Minibinder variants against a Tremellomycetes Velvet domain-containing protein

The target is a Velvet domain-containing protein from Tremellomycetes: MVNPSSHVPQNFIRTYRITSIQQPLRSAAFEKAYLSRLPLSPPLIIQLDCWDAQGEQIIPYDELPFLVCHLSLETPNGQDAAIVTSPDSEPVSMLYGTLVATPIEMDDQTGAQGVYFVFPDVSVRYVGRFRLKVLLMRITGGPAVHVCVTRTFEIVHTKDYVAPPITALTRHFDSQGIIRFGLPRYY

The starting minibinder is: NRKAVREISEATVKYARKLVLGEPAEKAKEELRQAILKNGFSEEDFELAKALVLNMHKNFAGYSKDVRLQMLQIFGAAVAMEVLLANQ

This is the structural model for those sequences.
């Protein structure tokens, strides 16, 4: 039987880092309004950086199919907030939407190719202040390769929500036609 | 090879989904075996694919069902790629 981690020796030589190059500011709590839920805005965009054993920056094409980013939720103080528990009810997930992303090759604003994880469809159930915890993982197993945490963003009641402006970075990545950001056509 | 990747990936997803949902998985496992064999791979390649699915299922068992279900397509792609790589 072949070891599921047979390609790991090359990964041992490489250094990986994820960086949030765009972080959410706010959204509205959806509670039980799944169909009208609003995503975190602006959308979270994560960049992958990889260096070989010689310290040269590379795109690790052979490993990209095995890498994922997964989202969880924290309070501003770093406490796990992904599940709301109550003695009187079943546990409820705080995050809803697309919580797992695969690496995508896209051009940055200078035209240089990079590798990104993009989360255009993530919603939060209840009002509060939170941070997203982003884990870079190998689908084949092992510990998180790298972790990053966003700054604090705010989830407000729908009646209080004012959407932030669409960022130039979101427009840039949307224009490449790979990610569906759901940008308004008219506004 | 694109046909093989797609068929093995799809069968892997069906098998892994049964495991995530706690449903009987023998039919989906056999479908994976057949997808591998009919695309010109061996019983040993099926044993590799099966081991990969079980290992991935175990490694992510601590995650919510929703997250694990969202990973299914990635599992399928990873298994298909490993079978191809094992055969050059």
């Amino acid at each position: 039987m072949v070891n599921p981690s047979s390609h790991v020796p090359q990964n041992f030589i490489r250094t990986y880092r994820i960086t949030s190059i765009q972080q959410p500011l706010r959204s509205a709590a959806f509670e039980k309004a799944y169909l009208s839920r609003l995503p975190l805005s602006p959308p979270l965009i994560i960049q992958l950086d990889c260096w070989d054993a010689q310290g040269e920056q590379i795109i690790p094409y052979d490993e990209l199919p095995f890498l994922v980013c997964h989202l969880s939720l924290e309070t501003p103080n770093g406490q796990d907030a992904a599940i709301v528990t109550s003695p009187d009810s079943e546990p409820v997930s705080m995050l809803y939407g697309t919580l797992v992303a695969t690496p995508i090759e896209m051009d940055d604003q200078t035209g240089a190719q990079g590798v990104y994880f993009v989360f255009p469809d993530v919603s939060v159930r209840y009002v509060g202040r939170f941070r997203l915890k982003v884990l870079l993982m190998r689908i084949t197993g092992g510990p998180a390769v790298h972790v990053c945490v966003t700054r604090t963003f705010e989830i407000v009641h729908t009646k209080d929500y004012v959407a932030p402006p669409i960022t130039a970075l979101t427009r840039h990545f949307d224009s490449q036609g790979i990610i569906r950001f759901g940008l308004p056509r008219y506004y | 090879n694109r046909k093989a990747v797609r068929e093995i990936s799809e069968a892997t997803v069906k098998y892994a989904r049964k495991l995530v949902l706690g449903e009987p998985a023998e039919k989906a496992k056999e479908e994976l075996r057949q997808a591998i064999l009919k695309n010109g791979f061996s019983e040993e390649d099926f044993e590799l694919a099966k081991a990969l699915v079980l290992n991935m299922h175990k490694n992510f068992a601590g995650y919510s069902k929703d997250v694990r279900l969202q990973m299914l397509q990635i599992f399928g792609a990873a298994v298909a790629m490993e079978v191809l790589l094992a055969n050059q």

All structures and binding effects described here are predicted by computation, and none is measured.

Round 1. Y63A, in the binder loop between helices 3 and 4, is predicted to boost binding greatly and becomes the incumbent. Tyr63 lies against target His70 and Met137, whereas alanine only grazes His70. Binder Phe60 now settles on target Val68 and His70, and binder Asn59 hydrogen-bonds to the target's Arg138 backbone, so removing the ring may let its neighbours fit more closely.

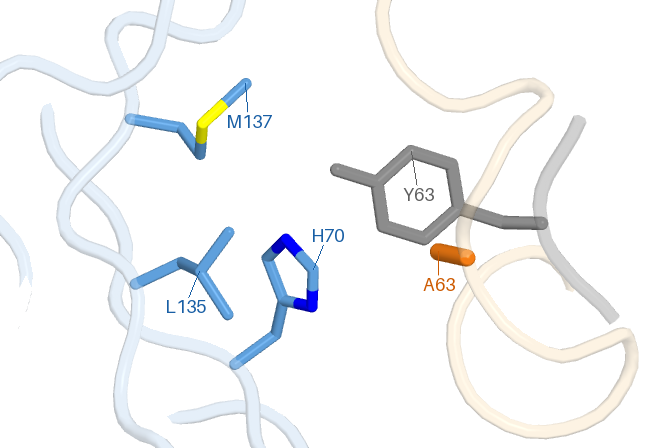
Y63A beside target His70, Leu135 and Met137, with the old side chain gray, the new one orange and target residues blue. In every panel, a dashed line is a polar contact in that particular model; the text counts only contacts that most of the models share.

Round 2. With D66G in helix 4, computed binding goes down, and Asp66 stays. The aspartate only brushes target Ser93, Leu95 and Leu99, and glycine makes no lasting contact. With so little interface lost, the cost may come from glycine loosening the helix.

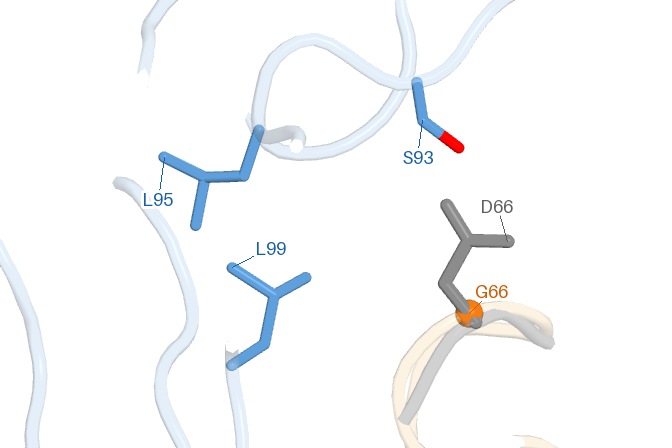
D66G near target Ser93, Leu95 and Leu99.

Round 3. M71E, also in helix 4, is predicted to weaken binding severely and is dropped. Met71 rests on target Val68 and Val100, while glutamate leaves the binder without a reliable placement. Burying a charge against these nonpolar side chains is the likely penalty.

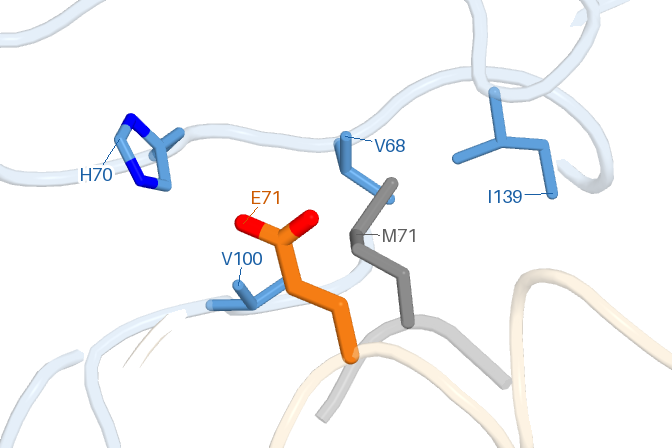
M71E with target Val68, His70, Val100 and Ile139.

Round 4. I74P in helix 4 is predicted to strengthen binding and is carried forward. Isoleucine contacts target Thr102 and Ile139; proline keeps Thr102 and trades Ile139 for Val68. Binder Leu52 and Met71 gain target Thr140 and Ile139 respectively, while binder Asn59 loses its hold on target Arg138 and Gly141, and binder Phe60 leaves Val68. Proline usually strains a helix, but its compact ring may suit this spot.

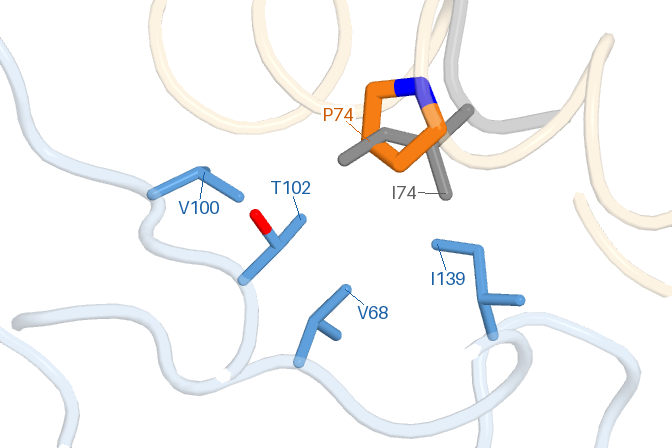
I74P among target Val68, Val100, Thr102 and Ile139.

Round 5. Computed binding goes down sharply with M71N, so the incumbent stands. Met71 now spans target Val68, His70, Val100 and Ile139, and asparagine yields no dependable docking. A neutral polar residue thus fails as glutamate does, suggesting that the patch needs a hydrophobic side chain.

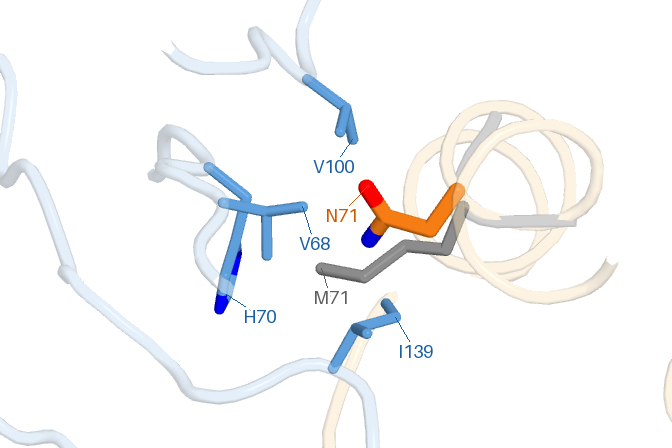
M71N overlaid on the earlier pose, with target Val68, His70, Val100 and Ile139.

Round 6. L52Y+F60D, both in helix 3, is predicted to diminish binding greatly, and neither is kept. Tyr52 retains leucine's contact with target Thr140 and adds packing and a backbone hydrogen bond at target Pro4. Asp60 gives up the phenylalanine's contacts with target Met137 and Ile139. Losing that nonpolar cover is a plausible cause, though neither replacement is tested alone.

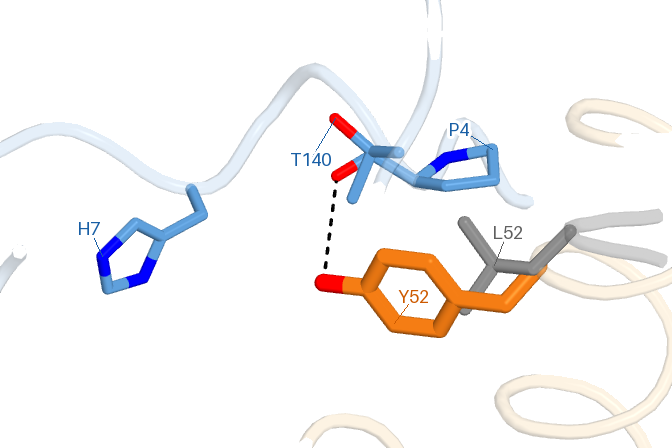
L52Y near target Pro4, His7 and Thr140.

Round 7. P74L is predicted to weaken binding, so proline remains. Leucine keeps target Val68 and Thr102 and also reaches Ile139, which binder Met71 loses, while other contacts are exchanged around the site. Both leucine and isoleucine trail proline here, perhaps because their bulk disturbs neighbouring packing.

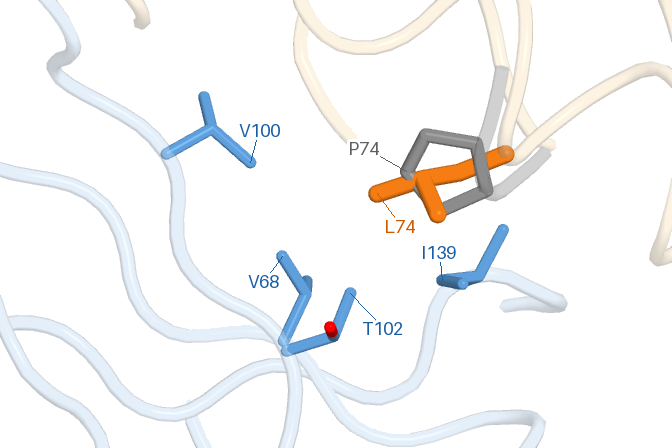
P74L with target Val68, Val100, Thr102 and Ile139.

Round 8. Q70G in helix 4 sends computed binding far down and is discarded. Gln70 hydrogen-bonds to the backbone of target Gly97, Leu99 and Val100 and lies along that loop. Glycine has no side chain to do this, and the complex becomes uncertain, as expected if the glutamine amide is an anchor.

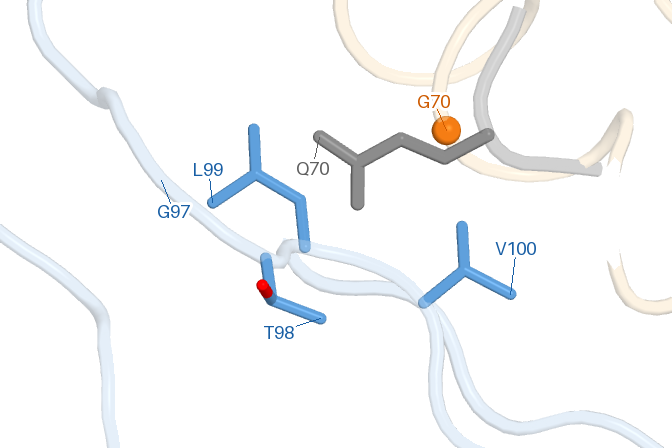
Q70G beside target Gly97, Thr98, Leu99 and Val100.

Round 9. A78Y, further along helix 4, is predicted to diminish binding sharply, and alanine stays. Ala78 sits against target Phe66, and tyrosine extends to target Ile139 and Thr140 too. Despite some gains elsewhere, binder Leu52 and Asn55 lose Thr140 and binder Met81 loses Phe66. The large ring probably crowds a closely fitted spot.

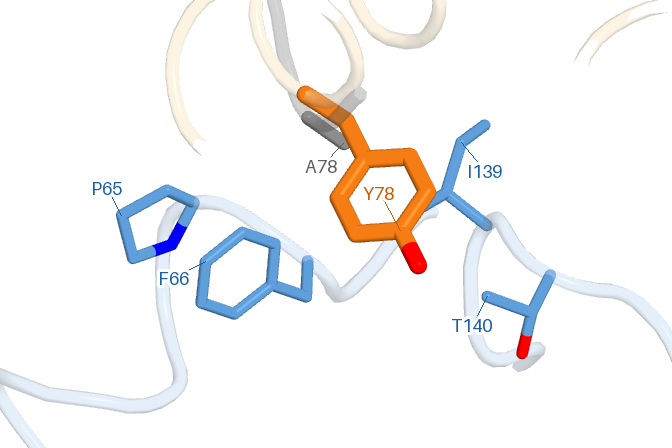
A78Y among target Pro65, Phe66, Ile139 and Thr140.

Round 10. Computed binding goes up with M56F in helix 3, which joins Y63A and I74P in the incumbent. Methionine and phenylalanine both merely skim target Ile139, and binder Met71 loses target Val68. The contacts do not explain the gain.

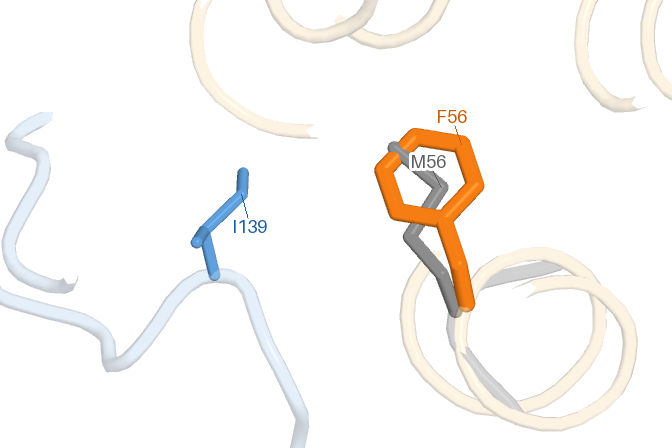
M56F next to target Ile139.

Round 11. N59R in helix 3 leaves computed binding about level and is not adopted. Asn59 has only glancing contact with target Met137, Gly141 and Gly142. Arginine lies on Gly141 and hydrogen-bonds to the target backbone at Arg138, Ile139 and Gly142. Binder Phe60 loses Ile139, however, which may offset the gains here and in helix 4.

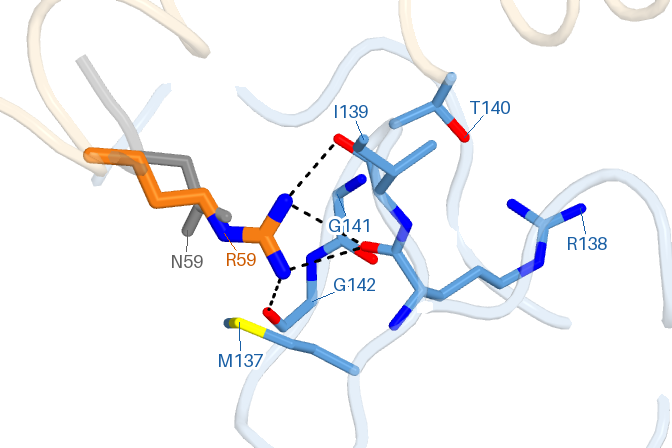
N59R along the target stretch from Met137 to Gly142.

Round 12. E82D, late in helix 4, is predicted to weaken binding greatly and is rejected. Glu82 hydrogen-bonds to target Ser5, Ser6 and the His7 backbone, and leans on target His7 and Phe66. Aspartate gives no trustworthy binding arrangement. It has the same charge but is a methylene shorter, so reach seems to matter.

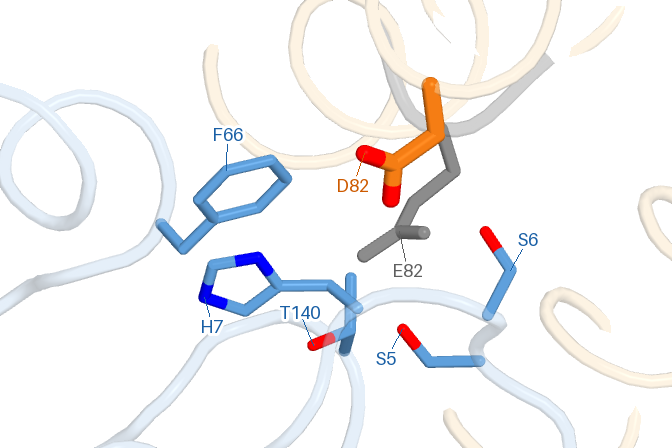
E82D overlaid on the earlier pose, with target Ser5, Ser6, His7, Phe66 and Thr140.

Round 13. With F56I, computed binding goes down steeply, so Phe56 is retained. Isoleucine actually engages target Ile139 and Thr140, whereas phenylalanine hardly meets Ile139. Again the contacts offer no explanation, although a beta-branched residue may sit less well in helix 3.

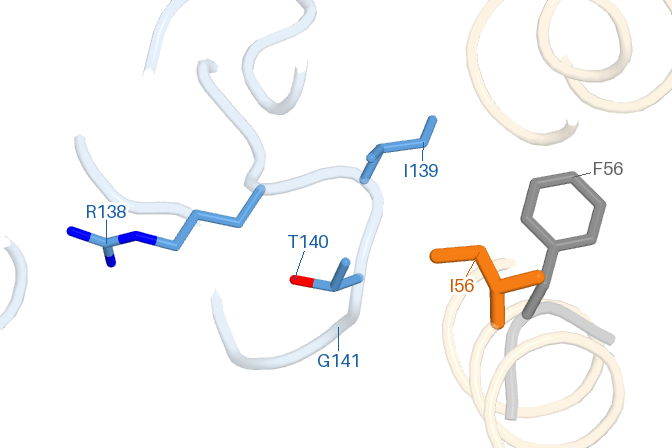
F56I near target Arg138, Ile139, Thr140 and Gly141.

Round 14. A86R, near the binder's C-terminus, is predicted to leave binding essentially unchanged, and the incumbent stands. Alanine brushes target Ser6 and arginine finds no stable partner, consistent with a position outside the working interface.

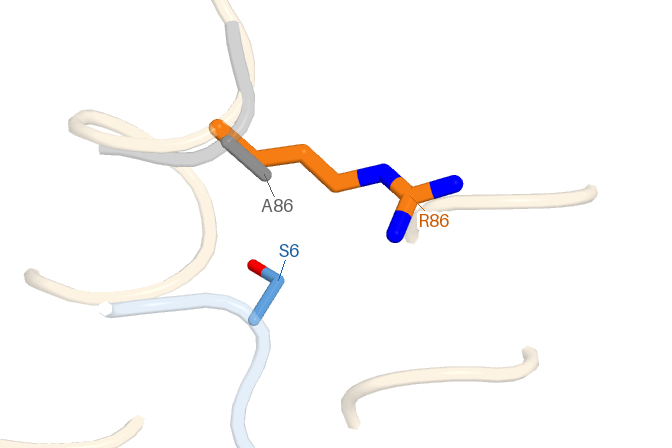
A86R near target Ser6.

Round 15. V67T in helix 4 is predicted to diminish binding severely and is set aside. Val67 nestles against target His70, Leu99 and Val100, but threonine only grazes Val100. The binder shifts, its Gln70 losing the bond to target Gly97 and its Phe60 moving from target Met137 to Val100. Since valine and threonine are similar in shape, the hydroxyl is the likely problem.

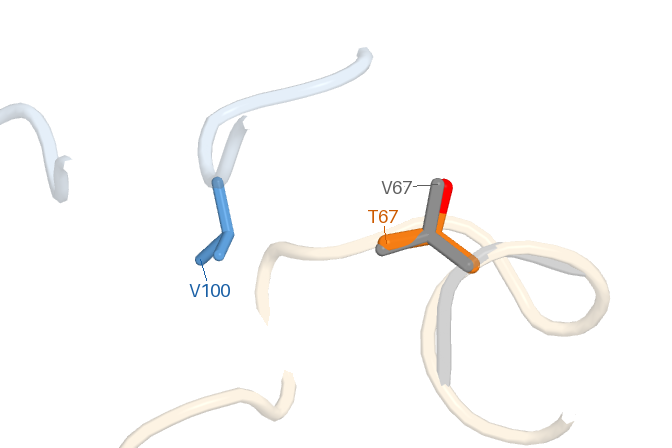
V67T beside target Val100, with the old binder overlaid on the new pose.

Round 16. N59R+A63Y is predicted to boost binding, and the pair enters the incumbent. Unlike the loosely placed asparagine, Arg59 hydrogen-bonds to the backbone of target Arg138 and Ile139 and rests on Gly141. Tyr63 reaches target His70, where alanine has no steady contact. N59R alone is neutral in round 11, and removing tyrosine helps in round 1, so the ring's value apparently depends on its setting, whether Arg59 or the intervening replacements.

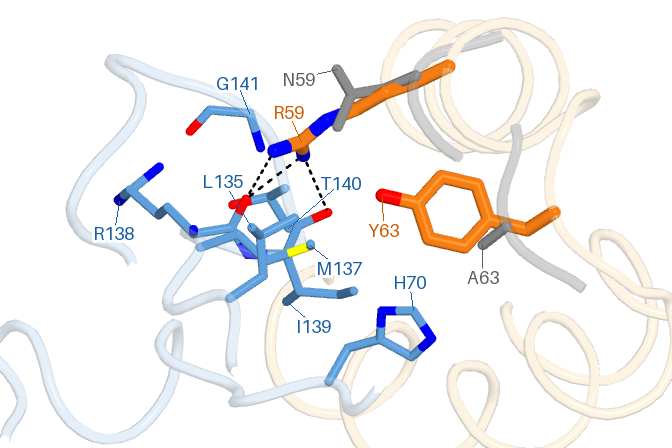
N59R+A63Y with target His70, Leu135 and Met137 through Gly141.

Round 17. Computed binding goes far down with Q70R, and glutamine stays. Gln70 still bonds to the backbone of target Gly97, Leu99 and Val100, while the arginine variant cannot be placed with confidence. Arginine is longer, charged and lacks an amide's ability to accept hydrogen bonds. Together with Q70G, this suggests that the loop needs glutamine's particular geometry.

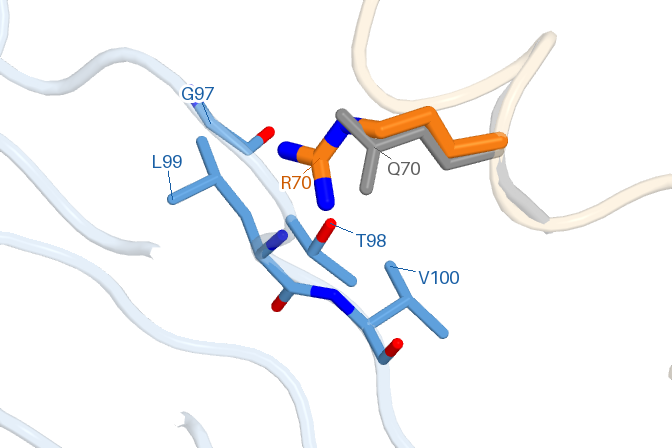
Q70R overlaid on the earlier pose, with target Gly97, Thr98, Leu99 and Val100.

The best design overall is the incumbent from round 16. It has a confidently modelled interface and is predicted to bind far more strongly than the start. With Tyr63 restored, its net change is M56F+N59R+I74P: NRKAVREISEATVKYARKLVLGEPAEKAKEELRQAILKNGFSEEDFELAKALVLNFHKRFAGYSKDVRLQMLQPFGAAVAMEVLLANQ

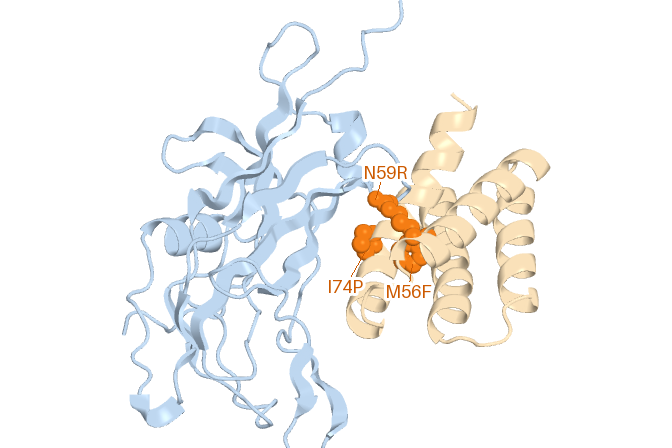
The whole final complex, with the target pale blue, the binder pale orange and side chains that differ from the start as orange spheres.

The predictions favor a binder that lays a nonpolar face over target Val68, His70, Val100, Met137 and Ile139, flanked by well-placed polar groups. On the binder, that means hydrophobic Val67 and Met71, and probably aromatic Phe60, with the Gln70 amide against the target's Gly97 to Val100 backbone and a full-length glutamate at 82 near target Phe66. They also favor compact residues at binder positions 74 and 78 (proline and alanine), phenylalanine at 56, and Arg59 together with Tyr63.

The changes to avoid in the binder are polar side chains at 67 or 71, substitutes for Gln70, a shorter acid at 82, extra bulk at 74 or 78, isoleucine at 56 and glycine at 66. Added contacts alone are a poor guide, since several replacements touch more of this target and are still predicted to weaken binding.